# Building an Antibody Against a Phage gp6-like Head-Tail Connector Protein

Target, the phage gp6-like head-tail connector protein from Bacillota (possibly one domain of it): MSSADVLVECKRGMDIPDDNTEFDGVLSQKIMIVKAFARGAGVSDAMLADDLGIGMIVLGVSDLWNQESGEVKFSSAFQLFLNQLAIRSRG

Starting antibody, heavy-chain and light-chain variable domains: VH: QVQLQQSGPELVKPGASVKMSCKASGYTSRVQSIGWVKQRTGQGLEWIGEIFIHYGLTYYNEKFKDKATLTADKSSNTAYMQLSSLTSEDSAVYFCAREGFSTRYAFVYWGQGTTVTVSS VL: DIELTQSPASLSASVGETVTITCRASGNLYNNLAWYQQKQGKSPQLLVYKASNLLDGVPSRFSGSGSGTQYSLKINSLQPEDFGSYYCQHRGDSGPLTFGGGTKLEIK

Co-folded model of the target and the binder:
Amino acid sequence: MSSADVLVECKRGMDIPDDNTEFDGVLSQKIMIVKAFARGAGVSDAMLADDLGIGMIVLGVSDLWNQESGEVKFSSAFQLFLNQLAIRSRG
Amino acid sequence: QVQLQQSGPELVKPGASVKMSCKASGYTSRVQSIGWVKQRTGQGLEWIGEIFIHYGLTYYNEKFKDKATLTADKSSNTAYMQLSSLTSEDSAVYFCAREGFSTRYAFVYWGQGTTVTVSS
Amino acid sequence: DIELTQSPASLSASVGETVTITCRASGNLYNNLAWYQQKQGKSPQLLVYKASNLLDGVPSRFSGSGSGTQYSLKINSLQPEDFGSYYCQHRGDSGPLTFGGGTKLEIK
Repeated sequence: MSSADVLVECKRGMDIPDDNTEFDGVLSQKIMIVKAFARGAGVSDAMLADDLGIGMIVLGVSDLWNQESGEVKFSSAFQLFLNQLAIRSRG
Repeated sequence: QVQLQQSGPELVKPGASVKMSCKASGYTSRVQSIGWVKQRTGQGLEWIGEIFIHYGLTYYNEKFKDKATLTADKSSNTAYMQLSSLTSEDSAVYFCAREGFSTRYAFVYWGQGTTVTVSS
Repeated sequence: DIELTQSPASLSASVGETVTITCRASGNLYNNLAWYQQKQGKSPQLLVYKASNLLDGVPSRFSGSGSGTQYSLKINSLQPEDFGSYYCQHRGDSGPLTFGGGTKLEIK
């Protein structure tokens, strides 16, 4: 799964049609934020590219998209994926 | 559009196991989960747990972690729930349900329910 | 874990009346509260999410309100199709999903 597929998967996770490019810039920015957060938590670049890593990124972008207060607050689903990826990154 | 089709009713004996299915159709996200909800006759709703069909990852209500096992088949976009060591307390309707994106933490799409009757 | 207590457990009302159903939580829900309607023999149907947002297609006579630990569902000018059971539901970031005990709304 390429990094180009991450943007498409994020749109699908947010019910945004594949051909609607209106939010691509904002989504790409949120993707970078989620990747940076995951790296800080110990997720390797190899695991960020993994199928599970793409799922974590989509969940994290969705969490940031639904943010009401401006605080970064990630869901339990995101934390579940993050923990698995961090563990696998240490092996 | 999004539809959840559940398997038919089950009549089972105490001590046995039962496995039911929930087939999702229409647009699905790899990160949306299928939740499972129990309702005994004349009683309220109880959340059992959820599964991400694409990943096979699960999260259980602690009350049900020794009763229910959630699995999935990614290729058929189908979630399964197996109930073990059945007793009369397990006689209920079991729903599968899915959240919407903008309605996170709330179930927008519901299956029609699977009735399980445990009788001797 | 959060507990949800609905009141009343049952309620009789006539067509045209206005009713209010309440949901009290054991802790702050931060507006992560939903309301469902369930007709006998059917699956639940979502009415309200995030305490006050009406799902598209739900009649405007339904409204949700509240904050913190106390939330309400109000049904103005009851119609015959509004009779059935109503459930509140919460899920926070780290807890299990929890339903209230339900309120049965019956025709008087």

Every structure and every binding outcome below is computed, not measured in a laboratory. Residues are numbered sequentially along each chain as shown.

## Heavy-chain loops

Trial 1. What would you expect if heavy-chain F107L were applied to the binder and then tested against the target? F107 sits at the far end of CDR-H3 and has no steady contact with the target.

Result: Expect roughly unchanged binding, by prediction. L107 makes no steady contact either. One greasy side chain replaces another away from the interface, which probably explains the small effect. The mutation is not carried forward, and the starting antibody remains the running best.

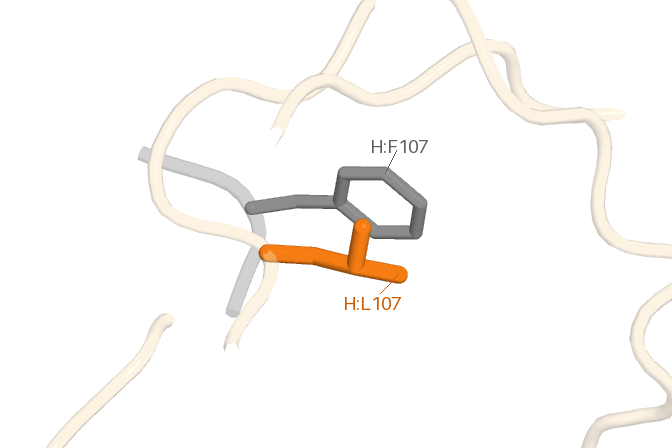
Close-up of heavy-chain F107L, with the old side chain gray and the new one orange; target residues are blue in these views, but none is close enough to be drawn here. Only one of the repeated predictions is pictured each time, with dashes for its possible hydrogen bonds; only those that persist from model to model count as bonds in the text.

Trial 2. Is binding lost with heavy-chain V31T and Y55R together? In CDR-H1, V31 packs against target G55, V58 and L59. In CDR-H2, Y55 packs against target D51, L52, G55 and F81, and its side chain hydrogen-bonds to the backbone of D51 and G55.

Result: Yes, binding is predicted to decline steeply. The model finds no dependable placement for this version, so its new contacts can't be read. A likely reason is that both mutations put more polar side chains where the old ones packed on greasy surface, though the pair can't be separated. Neither is kept.

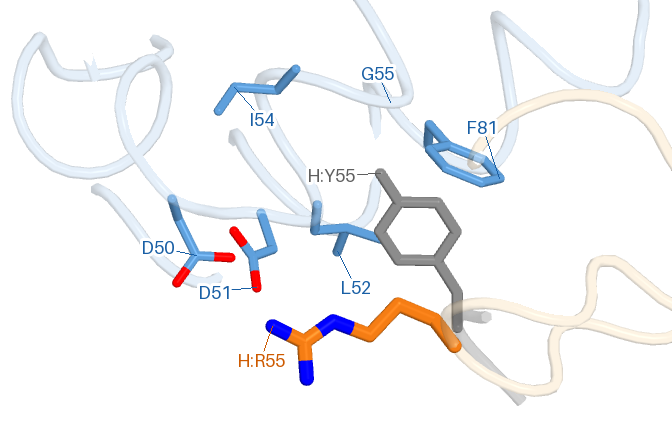
Close-up of heavy-chain Y55R, with target residues D50, D51, L52, I54, G55 and F81.

Trial 3. Do heavy-chain F101L and S102R strengthen or weaken the complex with the target? Both lie in CDR-H3. F101 packs against target G13, M14, S62 and W65, while S102 has no steady contact.

Result: Strengthens it, the model predicts. L101 now packs on target D15, and R102 comes only marginally near W65 and N66. Elsewhere, light-chain R91 gains a hydrogen bond to S76, while light-chain D93 loses its salt bridge with K73. The direct contacts look thinner than before, so they don't explain the gain. Both mutations are carried forward in the new running best.

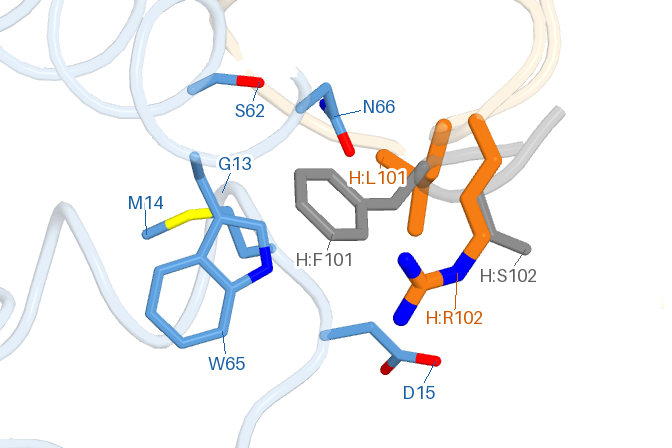
Close-up of heavy-chain F101L and S102R, with target residues G13, M14, D15, S62, W65 and N66.

## Light-chain loops and CDR-H2

Trial 4. What would you expect if light-chain N32Y and D93F were applied to the binder and then tested against the target? N32, in CDR-L1, has no steady contact. D93, in CDR-L3, packs against target K73 and shares a backbone-to-backbone hydrogen bond with S76.

Result: Expect stronger binding, probably. The side chain of Y32 hydrogen-bonds to the backbone of target N66, and F93 keeps the packing on K73. Light-chain Y30 also comes to rest on K73, and heavy-chain R102 now packs on D15. The likely benefit is added aromatic surface beside the long lysine side chain, though the two mutations can't be credited separately. Both are carried forward.

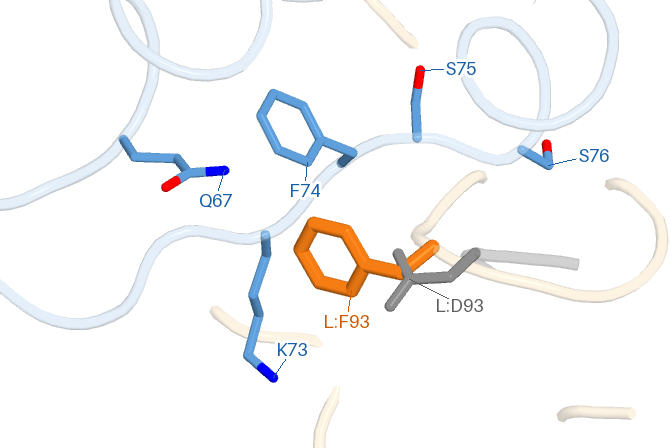
Close-up of light-chain D93F, with target residues Q67, K73, F74, S75 and S76.

Trial 5. Is binding lost with heavy-chain I53P? I53 sits in CDR-H2, among residues that touch the target, but has no steady contact itself.

Result: No, binding is predicted to be gained. P53 doesn't touch the target either. Nearby, though, heavy-chain R30 regains a salt bridge with target E9, and Y55 regains its packing on G55 and its hydrogen bond to that residue's backbone. Proline is rigid, so it may help hold the loop in a useful shape, but that is only an inference. I53P joins the running best.

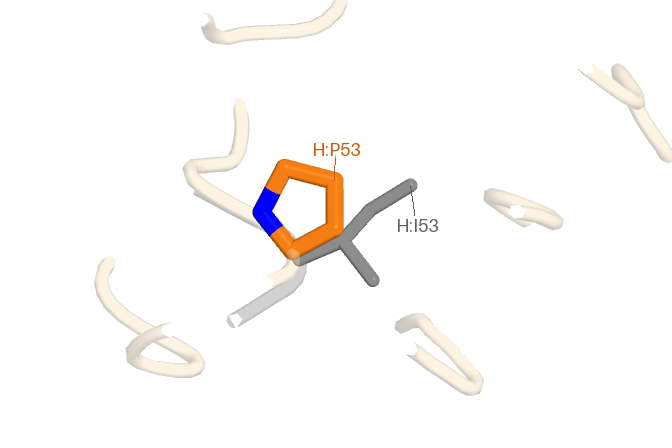
Close-up of heavy-chain I53P, with no target residue close enough to be drawn.

## Along CDR-H3

Trial 6. Do heavy-chain T58S and G100H strengthen or weaken the complex with the target? T58, in CDR-H2, only grazes target L80. G100, in CDR-H3 just before L101, has no steady contact.

Result: Weakens it, by prediction. S58 still only grazes L80. H100 packs on target M14 and D15, but L101 gives up its packing on D15 and R102 loses its hydrogen bond to the D15 backbone. The bulkier histidine may be crowding its neighbors. Neither mutation is kept.

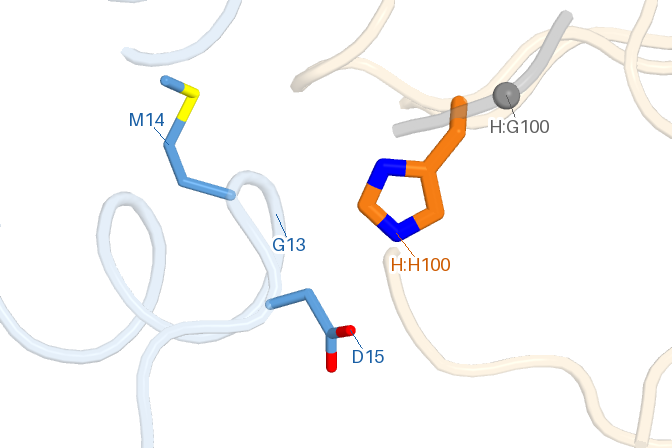
Close-up of heavy-chain G100H from the pair with T58S, with target residues G13, M14 and D15.

Trial 7. What would you expect if heavy-chain G100H and light-chain Y30D were applied to the binder and then tested against the target? G100 again starts without a steady contact, while Y30 in CDR-L1 packs on target K73.

Result: Expect weaker binding, likely. H100 packs on M14 and D15 and hydrogen-bonds to D15, and D30 forms a salt bridge with K73. Against those gains, R102 loses its packing and its salt bridge with D15, and L101 leaves D15 as well. Losing an established charge pair is a plausible cost. The running best is unchanged.

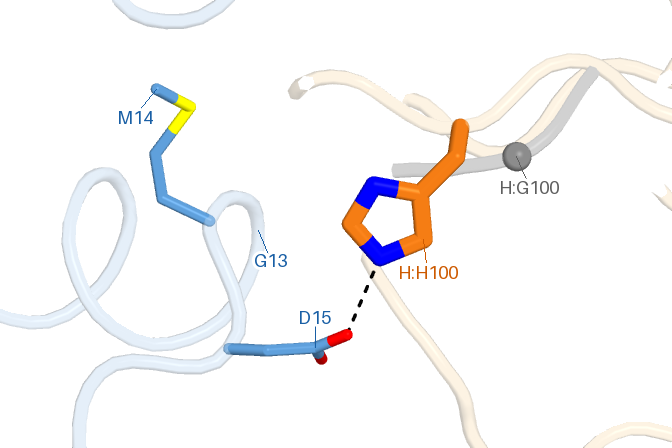
Close-up of heavy-chain G100H from the pair with light-chain Y30D, with target residues G13, M14 and D15.

Trial 8. Is binding lost with heavy-chain G100H and light-chain S94T? S94, in CDR-L3, lies only at the edge of contact with target S76.

Result: Yes, binding is predicted to decline. T94 has no steady contact, and H100 again packs on M14 and D15. L101 and R102 both lose their packing on D15, which again fits crowding by the histidine. Neither mutation is kept.

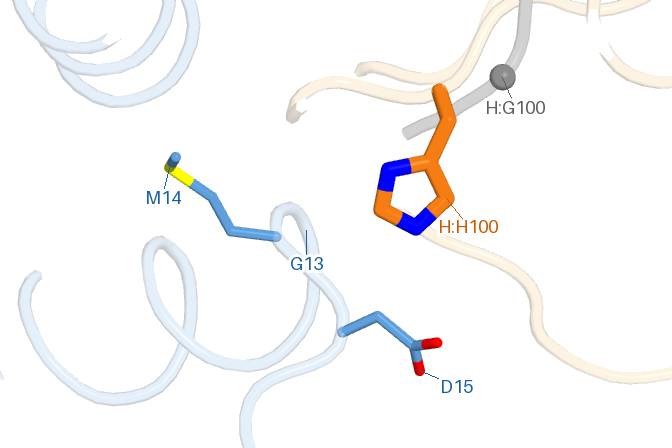
Close-up of heavy-chain G100H from the pair with light-chain S94T, with target residues G13, M14 and D15.

Trial 9. Does heavy-chain G100H, on its own, strengthen or weaken the complex with the target? The starting point is the same glycine, with no steady contact.

Result: Weakens it, the model predicts. H100 packs on M14 and D15 and hydrogen-bonds to D15, yet L101 and R102 lose their packing there. This trial isolates the mutation: histidine at this position is unfavorable without any partner, probably because its bulk disturbs the residues beside it. G100 stays.

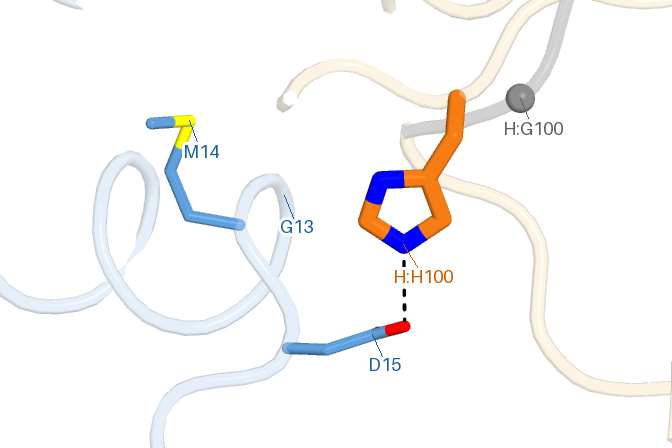
Close-up of heavy-chain G100H made alone, with target residues G13, M14 and D15.

Trial 10. What would you expect if heavy-chain V108L were applied to the binder and then tested against the target? V108 closes CDR-H3 and has no steady contact.

Result: Expect roughly unchanged binding, by prediction. L108 has no steady contact either, and the two side chains are similarly greasy. The mutation is not carried forward.

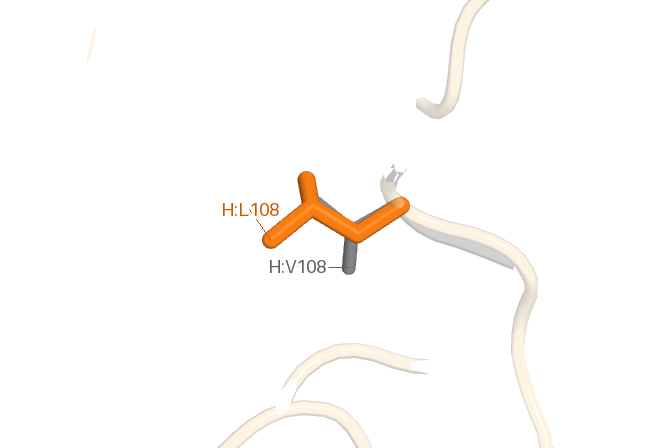
Close-up of heavy-chain V108L, with no target residue close enough to be drawn.

Trial 11. Is binding lost when heavy-chain L101R and R102L trade the two residues' places? L101 packs on target G13 and D15. R102 packs on D15, forms a salt bridge with it and hydrogen-bonds to its backbone.

Result: Yes, binding is predicted to decline sharply. R101 does recover a salt bridge with D15 and packs on G13 and D15, but L102 only grazes M14 and N66. Leucine carries no charge and can't replace what arginine does at position 102. Both residues return to their previous order.

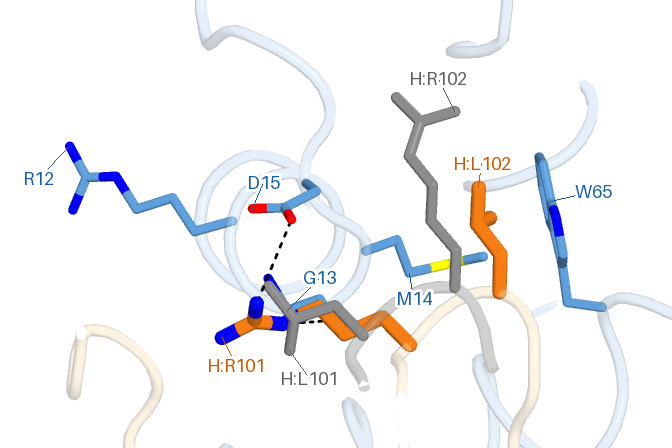
Close-up of heavy-chain L101R and R102L, with target residues R12, G13, M14, D15 and W65.

## CDR-H1 and CDR-H2, with the light chain

Trial 12. Do heavy-chain S29P and L57I strengthen or weaken the complex with the target? S29, in CDR-H1, barely reaches R12 and G13. L57, in CDR-H2, packs on target L52, L80, F81 and Q84.

Result: Weakens it, by a large predicted margin. P29 packs on G13, while I57 keeps L80, F81 and Q84 but loses L52. L101 and R102 also lose their packing on D15. Isoleucine is as greasy as leucine but differently shaped, so a poorer fit is possible. The pair leaves the blame unsettled, and neither is kept.

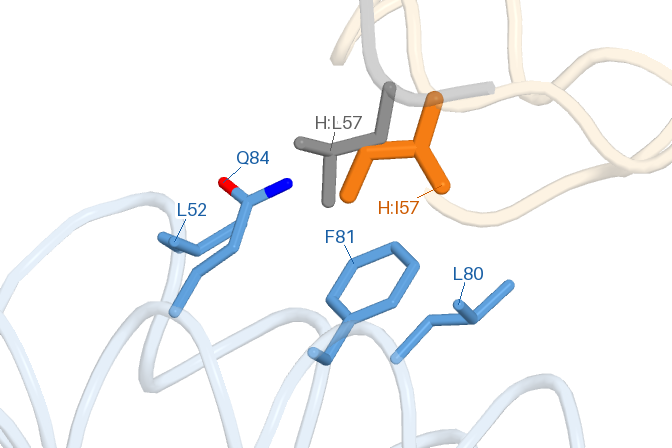
Close-up of heavy-chain L57I from the pair with S29P, with target residues L52, L80, F81 and Q84.

Trial 13. What would you expect if heavy-chain L57I and light-chain G92R were applied to the binder and then tested against the target? L57 has the same packing as before, and G92 in CDR-L3 shares a backbone-to-backbone hydrogen bond with target S76.

Result: Expect much weaker binding, likely. I57 again loses L52. R92 gains a salt bridge with target E71 but gives up the S76 bond and sits near K73, where two positive charges should repel. Either change could contribute. Neither is kept.

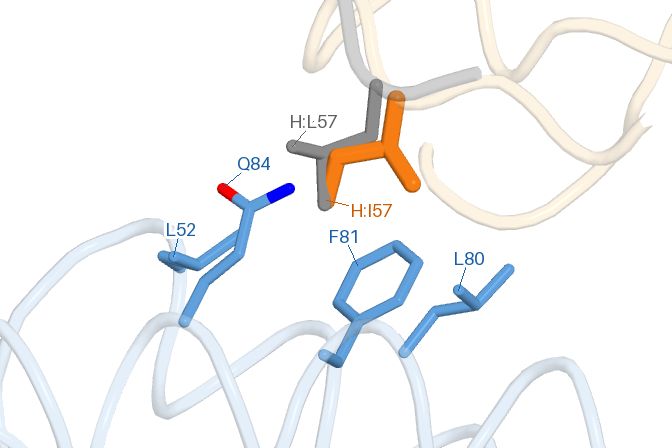
Close-up of heavy-chain L57I from the pair with light-chain G92R, with target residues L52, L80, F81 and Q84.

Trial 14. Is binding lost with heavy-chain Y55S and Y59F? Y55 still packs on D51, L52, G55 and F81 and hydrogen-bonds to the backbone of D51 and G55. Y59, also in CDR-H2, only grazes S76 and L80.

Result: Yes, binding is predicted to decline steeply. S55 keeps only the packing on F81, while F59 packs on L80, and the whole antibody shifts on the target. Serine is far smaller than tyrosine, so lost contact surface is a likely cause, although Y59F came along too. Both tyrosines stay.

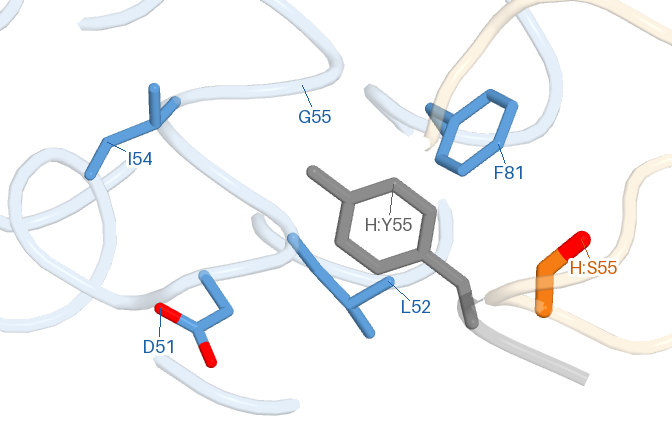
Close-up of heavy-chain Y55S, with target residues D51, L52, I54, G55 and F81.

Trial 15. Do heavy-chain Y27F and light-chain Y30R strengthen or weaken the complex with the target? The side chain of Y27, in CDR-H1, hydrogen-bonds to the backbone of target R12. Y30 packs on K73.

Result: Weakens it, the model predicts. F27, which lacks tyrosine's hydroxyl, has no steady contact. R30 on the light chain packs on K73 and pairs with E71, but it also brings a positive charge close to the lysine. Which mutation costs more is unknown, and neither is kept.

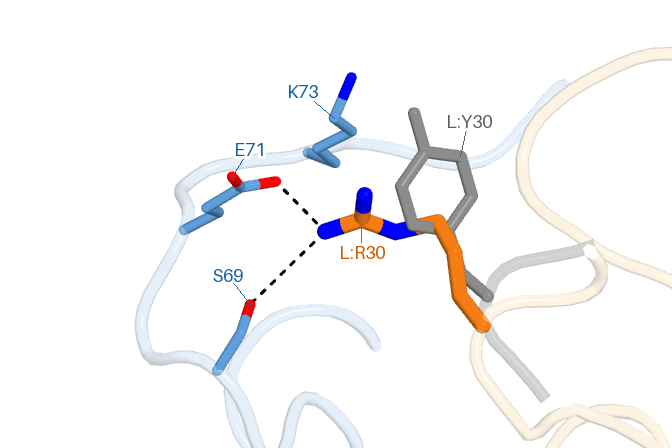
Close-up of light-chain Y30R, with target residues S69, E71 and K73.

## CDR-H3, CDR-H2 and CDR-L3

Trial 16. What would you expect if heavy-chain R104N and light-chain G95E were applied to the binder and then tested against the target? R104, in CDR-H3, hydrogen-bonds to target S62 and forms a salt bridge with D63. G95, in CDR-L3, only grazes S76.

Result: Expect weaker binding, probably. N104 packs on N66 instead, and E95 still only grazes S76. Asparagine is uncharged, so the lost salt bridge with D63 is a reasonable suspect, though not an isolated one. Neither mutation is kept.

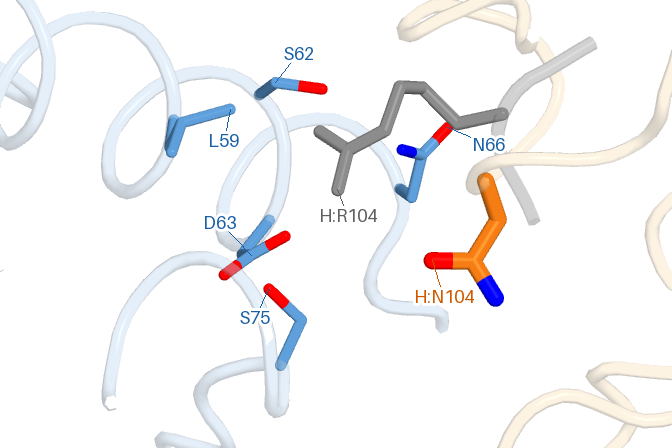
Close-up of heavy-chain R104N, with target residues L59, S62, D63, N66 and S75.

Trial 17. Is binding lost with heavy-chain T58S and light-chain R91E? T58 only grazes L80, and R91 in CDR-L3 is at the margin of S76 and A77.

Result: No, binding is predicted to be gained. S58 still only grazes L80, and E91 has no steady contact. Heavy-chain F52 now packs on L59, and the backbone of light-chain G95 hydrogen-bonds to S76. These modest changes don't clearly explain the gain, and the two mutations can't be separated. Both are carried forward.

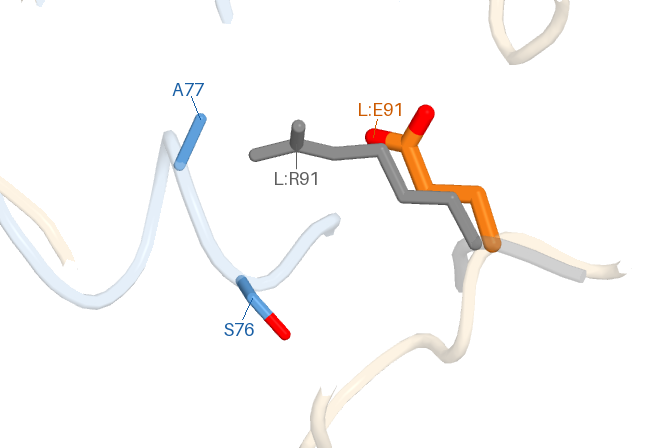
Close-up of light-chain R91E, with target residues S76 and A77.

## The complete interface

The overall best is the design from trial 17, predicted to bind far better than the starting antibody. It carries heavy-chain I53P, T58S, F101L and S102R, and light-chain N32Y, R91E and D93F.

Final antibody, heavy-chain and light-chain variable domains: VH: QVQLQQSGPELVKPGASVKMSCKASGYTSRVQSIGWVKQRTGQGLEWIGEIFPHYGLSYYNEKFKDKATLTADKSSNTAYMQLSSLTSEDSAVYFCAREGLRTRYAFVYWGQGTTVTVSS VL: DIELTQSPASLSASVGETVTITCRASGNLYNYLAWYQQKQGKSPQLLVYKASNLLDGVPSRFSGSGSGTQYSLKINSLQPEDFGSYYCQHEGFSGPLTFGGGTKLEIK

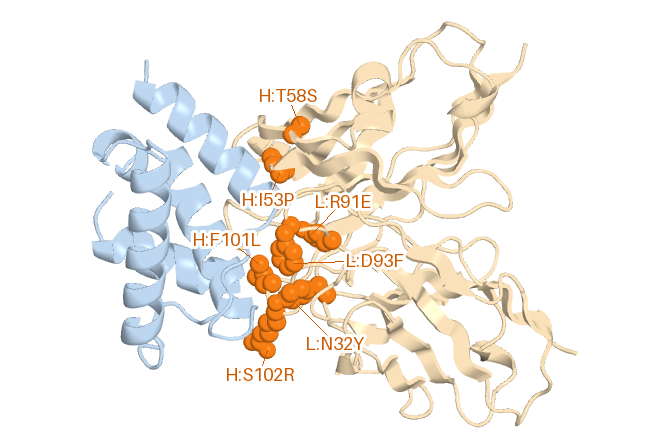
The whole final complex, with the target pale blue, the binder pale orange and the side chains that differ from the start shown as orange spheres.

## What this target wants from a binder

The predictions favor a greasy, aromatic heavy-chain patch over target L52, G55, V58, L59, L80 and F81. V31, F52, Y55 and L57 supply it. Y55 looks especially important: arginine and serine there both came with steep predicted losses, though each had a partner mutation. L57I also appeared only in pairs, both much weaker.

Around that patch, the target's acidic residues favor positive charge. Heavy-chain R30 meets E9 and D51, R102 meets D15, and R104 meets D63. R30 was never varied, so its value is inferred from contacts alone. For R102 and R104, the losing variants were paired changes, so the case is suggestive.

On the light chain, the predictions favor aromatic residues at 30 and 93 beside K73, and a tyrosine at 32 reaching the N66 backbone. Aspartate and arginine at position 30 both appeared in weaker designs, but never alone. K50, also untested, pairs with E68.

The clearest thing to avoid is histidine at heavy-chain position 100, predicted to weaken binding alone and in every combination tried. A new contact is no guarantee of a better design: H100 gained contacts with M14 and D15 while its neighbors lost theirs. Positions 107 and 108, away from the target, seem to offer little either way.